A binder for this site on the bacterial ribosome hibernation promoting factor has to grip a surface rich in charged and polar side chains, spread over a helix and a neighbouring strand and loop. Water already solvates such groups well, so burying them has a cost that close packing, hydrogen bonds and salt bridges must repay.

The target sequence is: MSNNPHVINVGLTFRNVEATDAIKSYATEKITHCLEKFVHQDTEAHVVLRVEKNRQIAEVTFHLNGAHFNGKEESADLYAAIDALVDSLGHQLRKHKEKLTSHH

The starting binder is a nanobody (VHH): QLQLVESGGGLVQAGGSLRLSCTASGFKIVMGWFRQGPGKEREFVASIKYFYGKAYYADSVKGRFTISRDNAKNTLYLQMNSLKSEDTAVYYCAASNVNVLASEKRAQYWGKGTRVTVSS

Folding the sequences together gives this model.
């Protein structure tokens, strides 16, 4: 697997959640690992991690190829919410890429 | 604040081996090693992604150096084998909170360095 030359910068916002180095690193690497497979230029993404009562929620927004993407997932555990978000985002991005390339 | 502490440098004969260690705490997603030889610019040696473990090497060290990490100990290693006099340098541990650490401009945090001298 070749190096990815494109930088992906993730901005994190925490609401009602302690911003530990562990969860910052986890969320940032999981999101960048997902996005770097699809980006063609340096890219910024914004991630919000928040708790509402017993709901632990992970959200992401970014732009890719002129399109706006967003995702939102929740779980009983914030790390699990991040994993679900990354899986859902990967699915969306693969479908988007297929639409762009399969119209021939 | 991220703190990086290198150890393991020293004097070694050409053809020998040495292992560098770097302990780190704080927010980062890529770690790596750079080195600066006498009168030279600091250059990339190797990097590794924190969670996924994918490693990258400069051409000059491929097959001789191995980067690794122990996530439980928050420790980065550089195993240096088949050392040459050209490997003489101060070796720096570095970290980044973005997905790329292929040049020193991408490093956000630096250790103070550990000296490696390879005698002929």
């Amino acid at each position: 697997m070749s190096n990815n030359p494109h930088v992906i910068n993730v901005g994190l916002t925490f609401r009602n959640v302690e911003a530990t180095d562990a969860i910052k690193s986890y969320a940032t690497e999981k999101i960048t690992h997902c996005l770097e497979k699809f980006v063609h230029q340096d890219t910024e993404a914004h991630v919000v991690l928040r708790v509402e009562k017993n709901r632990q929620i992970a959200e992401v927004t970014f732009h890719l190829n002129g399109a706006h993407f967003n995702g939102k997932e929740e779980s009983a555990d914030l790390y699990a919410a991040i994993d679900a978000l990354v899986d859902s985002l990967g699915h969306q991005l693969r479908k988007h890429k297929e639409k762009l390339t399969s119209h021939h | 604040q991220l703190q990086l502490v290198e150890s393991g440098g020293g004097l070694v004969q050409a053809g020998g081996s040495l292992r560098l260690s770097c302990t780190a705490s704080g927010f980062k997603i890529v770690m790596g090693w750079f080195r600066q030889g006498p009168g030279k610019e600091r250059e990339f040696v190797a990097s590794i992604k924190y969670f996924y473990g994918k490693a990258y090497y400069a051409d000059s060290v491929k097959g001789r150096f191995t980067i690794s990490r122990d996530n439980a100990k928050n420790t980065l290693y550089l195993q240096m084998n088949s050392l040459k006099s050209e490997d003489t340098a101060v070796y720096y541990c570095a970290a980044s909170n973005v997905n790329v650490l292929a040049s020193e401009k991408r490093a956000q945090y630096w250790g103070k360095g550990t000296r490696v001298t390879v005698s002929s």

Residues are numbered sequentially along each chain, without an antibody numbering scheme. Every structure and binding effect described here is computed rather than measured.

In the starting model, binder residues 27 to 29 and 49 to 52 lie along the target helix, while residues 98 to 100 reach the target's N-terminal segment. Each variant carries one mutation and is compared with the parent, meaning the best design up to that point.

The first variant changes binder Gly26 to Leu. The glycine only grazes Asp21 and Ser25 on the target helix. This variant is predicted to bind worse, so the parent is kept. No reliable bound arrangement emerges, which leaves the cause uncertain, but a branched side chain may not fit where there was only a hydrogen.

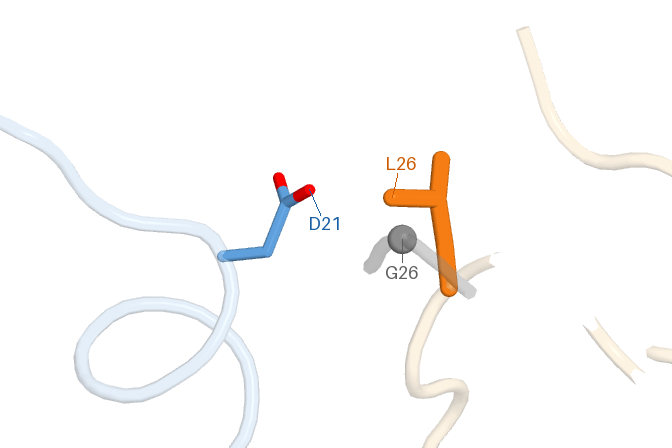
Gly26 to Leu near target Asp21, with the old residue in gray, the new side chain in orange and the target in blue. In every panel, a dashed line is a polar contact in that particular model; a bond that most other predictions lack is treated as absent in the text.

The same lightly contacting residue is next mutated from Gly26 to Pro. The result is expected to be a weaker binder, and its position on the target is uncertain. Proline adds bulk and restricts the backbone, and either could disturb a loop built around glycine.

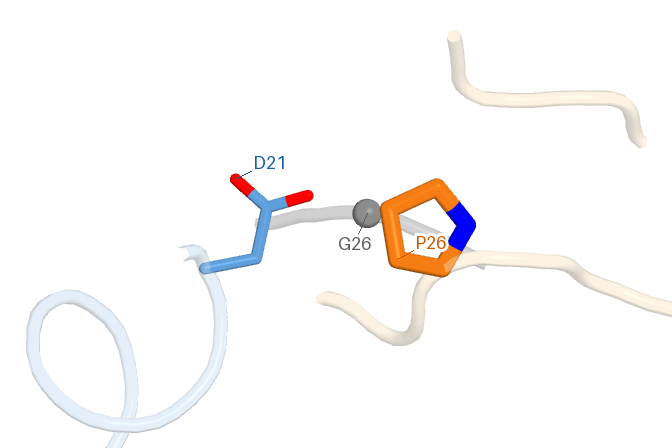
Gly26 to Pro, shown with target Asp21.

Binder Phe51 packs against target Ser25, Tyr26 and Glu29 and makes a backbone hydrogen bond to Glu29. Mutating Phe51 to Leu is predicted to improve binding, and this variant becomes the parent. Leucine keeps the hydrogen bond and the contacts with Tyr26 and Glu29, while trading Ser25 for Lys30. Glutamate and lysine have hydrocarbon stems beneath their charged tips, and leucine may fit against these more comfortably than a flat ring does.

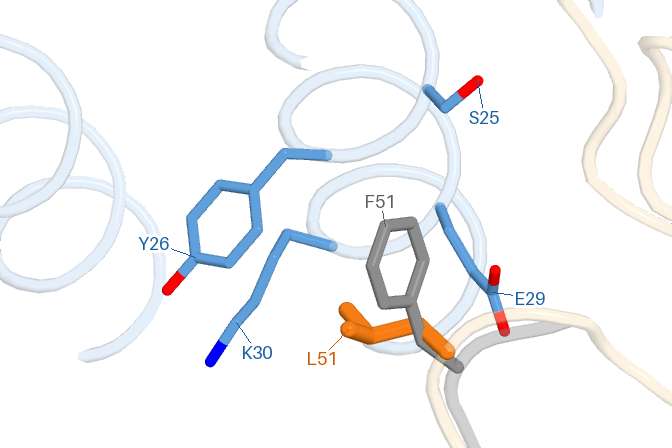
Phe51 to Leu among target Ser25, Tyr26, Glu29 and Lys30.

Away from the helix, binder Val98 rests on target Val7. Changing Val98 to Leu lengthens the side chain while keeping it nonpolar. The mutation is predicted to be deleterious and is set aside. There is no dependable model of the new contacts, though the extra reach may crowd a spot that valine already fills.

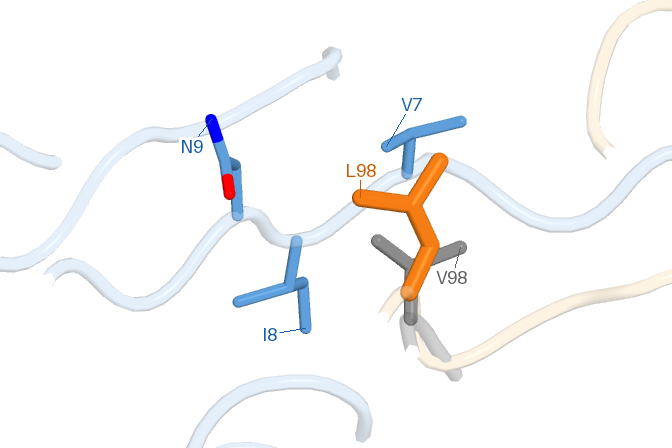
Val98 to Leu beside target Val7, Ile8 and Asn9.

Ile29 to Phe puts an aromatic ring where the binder's isoleucine nestles against target Ser25, Thr28 and Glu29. This variant is expected to be a much weaker binder, and it cannot be placed on the target with confidence. A plausible reading is that the rigid ring is too large for the space between these helix turns.

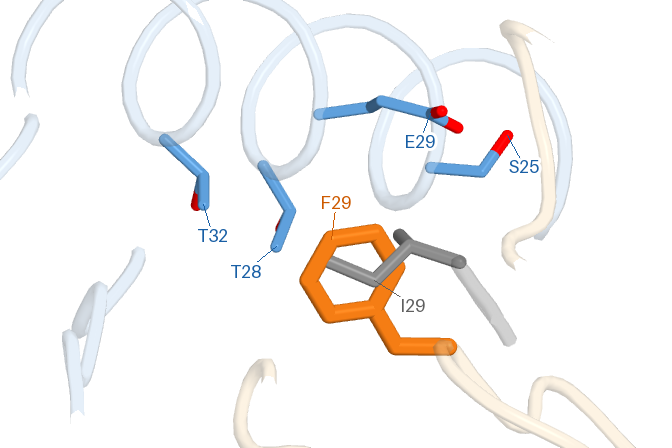
Ile29 to Phe facing target Ser25, Thr28, Glu29 and Thr32.

Binder Asn99 hydrogen bonds to the target backbone at His6 and Ile8 and also to Glu36, while packing against Ile8 and Thr32. Asn99 to Asp, which preserves the shape, is predicted to impair binding severely. Although no trustworthy complex results, the chemistry suggests a reason. An amide both donates and accepts hydrogen bonds, whereas a carboxylate only accepts them and would bring a negative charge close to Glu36.

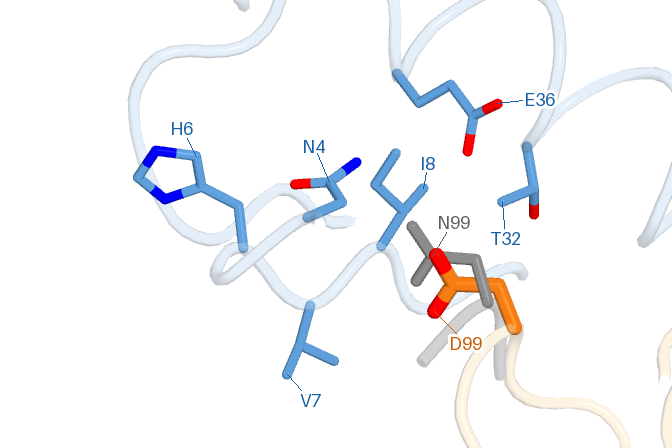
Asn99 to Asp with target Asn4, His6, Val7, Ile8, Thr32 and Glu36.

Binder Tyr50 makes only glancing contact with target Glu29. With Tyr50 changed to Ile, the nanobody is predicted to bind far better, and the mutation joins Leu51 in the parent. Isoleucine touches Glu29 just as lightly, so the contacts do not explain the gain. One possibility is that a compact, beta-branched residue helps position its neighbours in the binding loop.

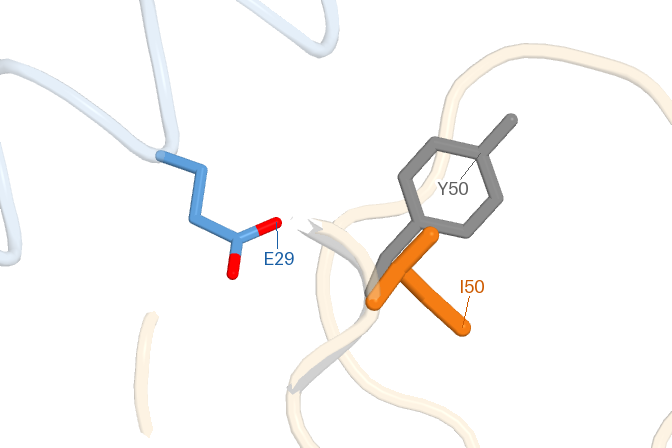
Tyr50 to Ile next to target Glu29.

Phe27 to Gly removes a binder ring that lies across target Asp21, Lys24, Ser25 and Thr28. The mutation is predicted to be strongly deleterious, with no well-defined binding mode. Losing the ring probably removes a broad packing surface, and a second glycine beside Gly26 may also loosen the loop.

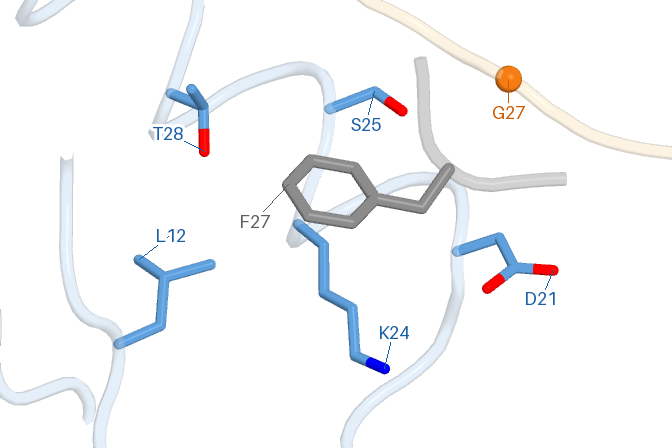
Phe27 to Gly laid onto the parent's pose, with target Leu12, Asp21, Lys24, Ser25 and Thr28.

In the current parent, binder Val100 sits against target Pro5 and Val7. Mutating Val100 to His gives what is expected to be a weaker binder. Histidine reaches the same residues, so the difference may lie in the quality of the contact: a polar ring is costlier to remove from water and is a poorer match for these nonpolar partners.

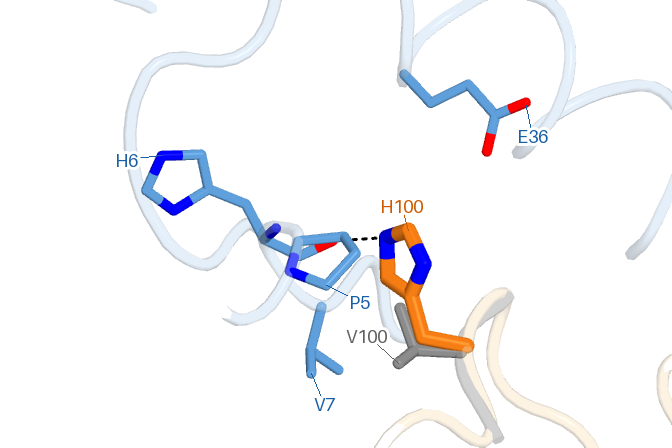
Val100 to His with target Pro5, His6, Val7 and Glu36.

Leu51 to Lys introduces a positive charge where the binder's leucine meets target Tyr26, Glu29 and Lys30. The variant is predicted to bind far worse, and Leu51 stays. Its bound geometry is unresolved. Lysine could in principle pair with Glu29, but partial burial of its charge and repulsion from Lys30 may outweigh that attraction.

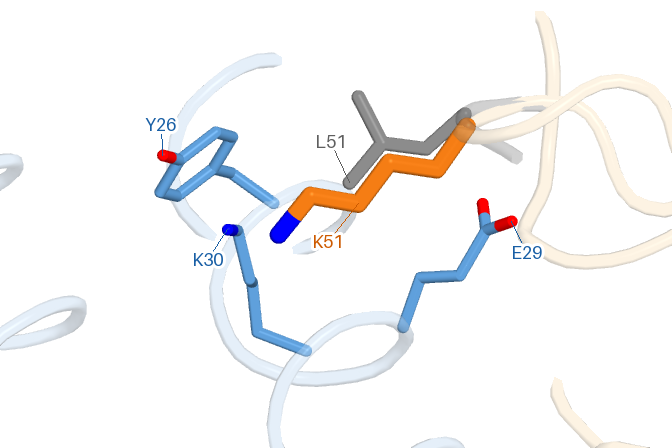
Leu51 to Lys superimposed on the parent's pose, beside target Tyr26, Glu29 and Lys30.

Asn99 to Lys replaces the binder amide that links the target's His6 and Ile8 backbone with Glu36. This is predicted to impair binding greatly, and the modelling yields no credible placement. Lysine complements the charge of Glu36, yet it is probably too long for the site and cannot reproduce the amide's pattern of hydrogen bonds.

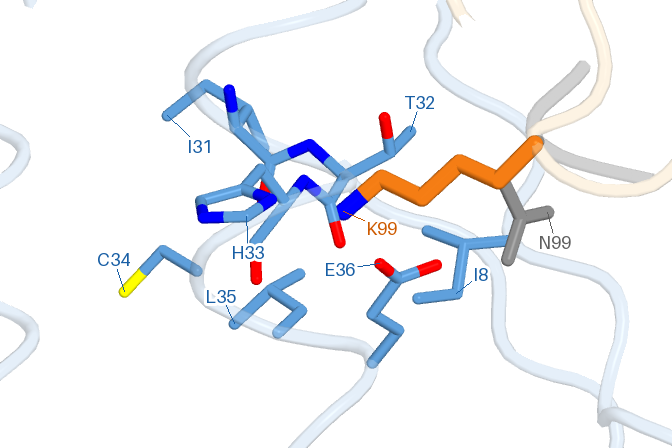
Asn99 to Lys laid onto the parent's pose, with target Ile8 and residues Ile31 through Glu36.

Asn99 to Met offers an uncharged, flexible side chain at the same position, where the asparagine also packs against target Ile8 and Thr32. This variant is expected to be a far weaker binder, and its contacts cannot be assigned reliably. With acidic, basic and nonpolar replacements all faring badly, the likely requirement is asparagine's combination of short reach and hydrogen bonding.

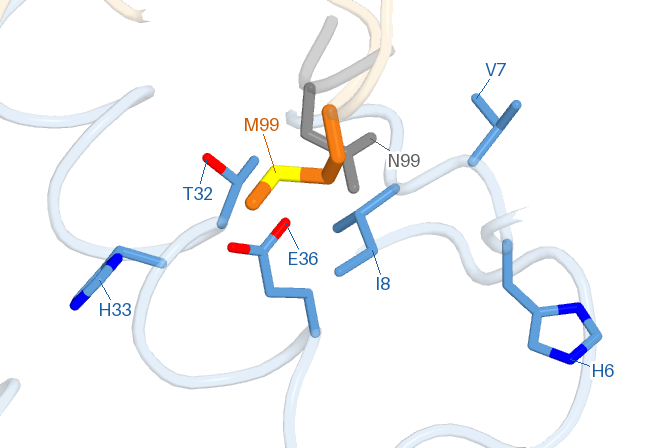
Asn99 to Met overlaid on the parent's pose, with target His6, Val7, Ile8, Thr32, His33 and Glu36.

Ile29 to Thr keeps the beta branch of the binder residue facing target Ser25, Thr28 and Glu29, but makes it smaller and more polar. The mutation is predicted to be deleterious. Threonine touches the same residues, presumably with less nonpolar surface. Together with the phenylalanine result, this suggests that the position needs a hydrophobic group of about isoleucine's size.

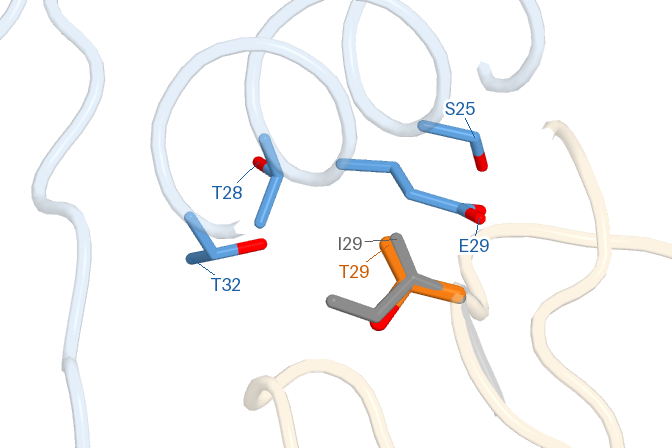
Ile29 to Thr against target Ser25, Thr28, Glu29 and Thr32.

Binder Asn97 just brushes target Thr28, and Asn97 to Gln extends its amide by one methylene group. The change is predicted to be beneficial and is carried forward with Ile50 and Leu51. Glutamine's contact with Thr28 is equally marginal, so the interface offers no clear explanation. An effect on the binder's own loop is possible.

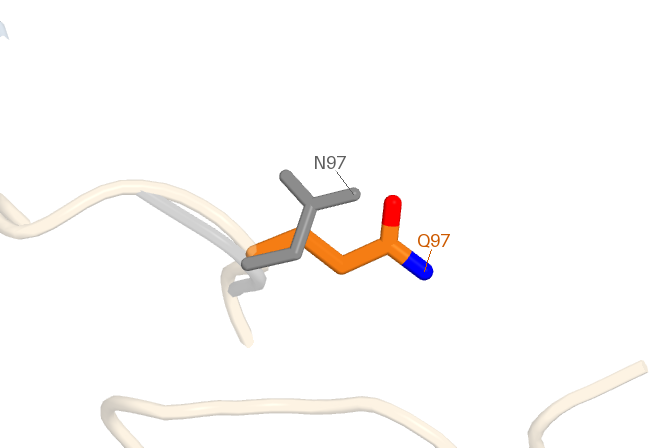
Asn97 to Gln, with no target residue close enough to be drawn.

Leu51 to Gln places a neutral, polar side chain where the binder packs against target Tyr26, Glu29 and Lys30. This variant is predicted to bind worse than the new parent. Glutamine retains the backbone hydrogen bond to Glu29 and the packing with Tyr26 and Glu29, but loses Lys30. As with lysine, the result is consistent with a patch that prefers a nonpolar partner despite its charged residues.

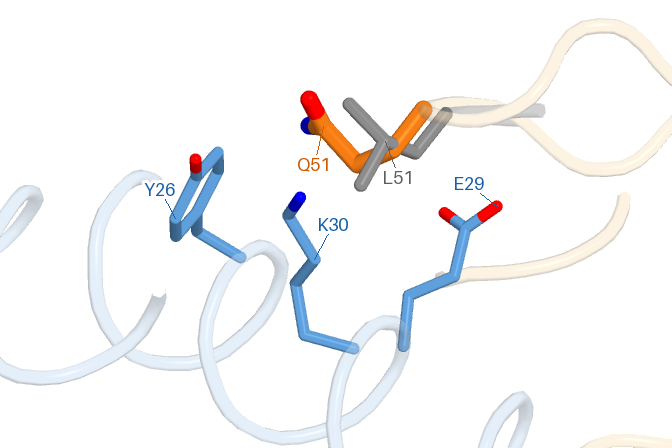
Leu51 to Gln beside target Tyr26, Glu29 and Lys30.

Gly26 to Asn adds a small polar side chain where the binder skims target Asp21 and Ser25. The variant is expected to be a much weaker binder, and no convincing complex is obtained. Asparagine can often adopt backbone angles typical of glycine, so this result, alongside leucine and proline, hints that the loop needs glycine's tiny size or its full flexibility.

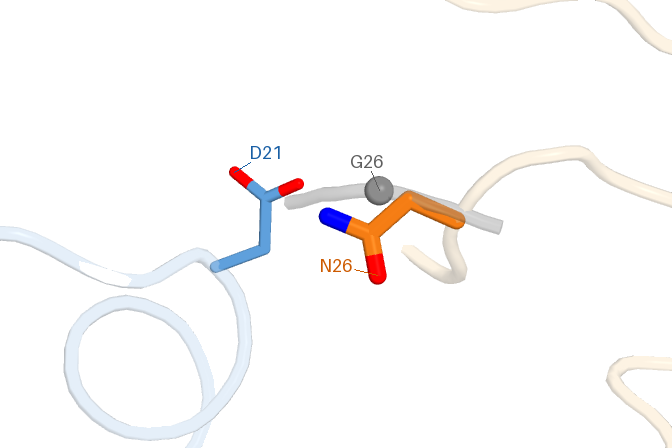
Gly26 to Asn placed on the parent's pose, near target Asp21.

Binder Lys49 forms a salt bridge with target Glu36. Lys49 to Arg is predicted to be roughly neutral, and the parent keeps its lysine. Arginine bridges to both Glu29 and Glu36, and binder Ile29 gains contact with target Thr32. However, binder Leu51 and Tyr52 lose their backbone hydrogen bonds to Glu29, and Tyr52 no longer packs against target Lys30. The gains and losses appear to cancel, which shows why a mutation should be judged across the whole interface.

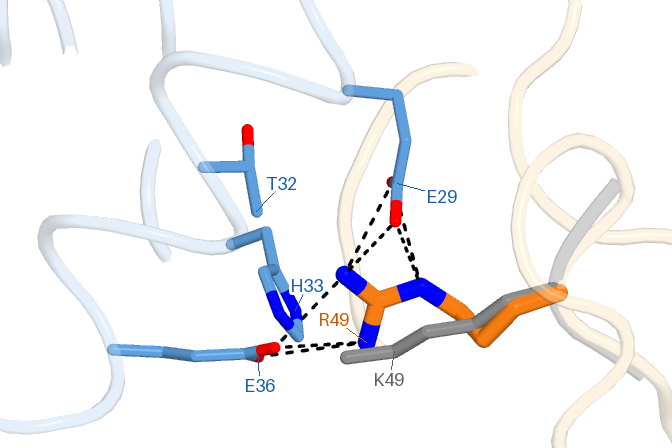
Lys49 to Arg with target Glu29, Thr32, His33 and Glu36.

Ile50 to Pro alters a binder residue that has only slight contact with target Glu29. The mutation is predicted to impair binding sharply, leaving the mode of binding in doubt. Proline lacks a backbone NH and constrains the chain, so it may distort the segment that presents Lys49, Leu51 and Tyr52 to the helix.

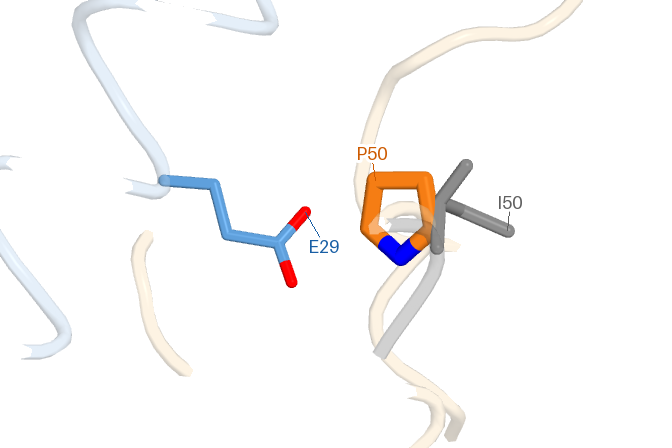
Ile50 to Pro next to target Glu29.

The best design in the series combines Tyr50 to Ile, Phe51 to Leu and Asn97 to Gln. It is predicted to bind far better than the starting nanobody, and its interface is modelled with confidence.

Its sequence is: QLQLVESGGGLVQAGGSLRLSCTASGFKIVMGWFRQGPGKEREFVASIKILYGKAYYADSVKGRFTISRDNAKNTLYLQMNSLKSEDTAVYYCAASQVNVLASEKRAQYWGKGTRVTVSS

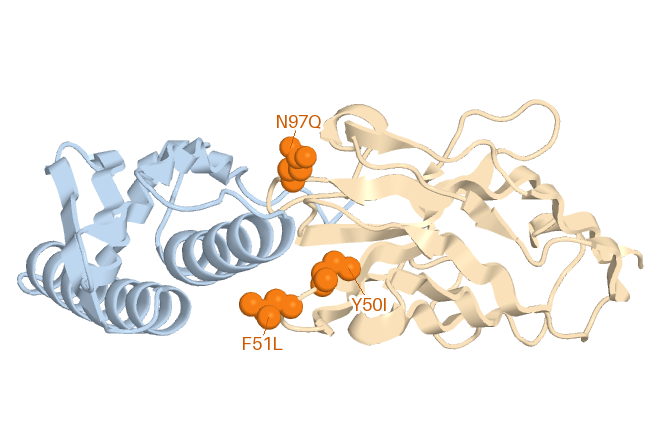
The whole final complex, with the target in pale blue, the binder in pale orange and the side chains that differ from the start as orange spheres.

Along the target helix, the predictions favor nonpolar side chains of well-matched size. Binder Phe27 provides a broad ring over target Asp21, Lys24, Ser25 and Thr28, while Ile29 and Leu51 provide medium-sized aliphatic packing around target Glu29. Backbone hydrogen bonds from binder Lys28, Leu51 and Tyr52 accompany that packing, and a positive residue at position 49, lysine or arginine, pairs with target Glu36.

At the target's N-terminal segment, they favor the short amide of binder Asn99, flanked by the small hydrophobic Val98 and Val100 against target Val7. In the final model, binder Arg106 also touches Val7 and forms a salt bridge with target Asp42, though no variant tests its contribution. Positions with little direct contact matter too, with glycine preferred at 26, isoleucine at 50 and glutamine at 97.

The predictions argue against extra bulk at binder positions 26, 29 and 98, polar or charged replacements at 29, 51 and 100, proline at 26 or 50, and removal of either the Phe27 ring or the Asn99 amide.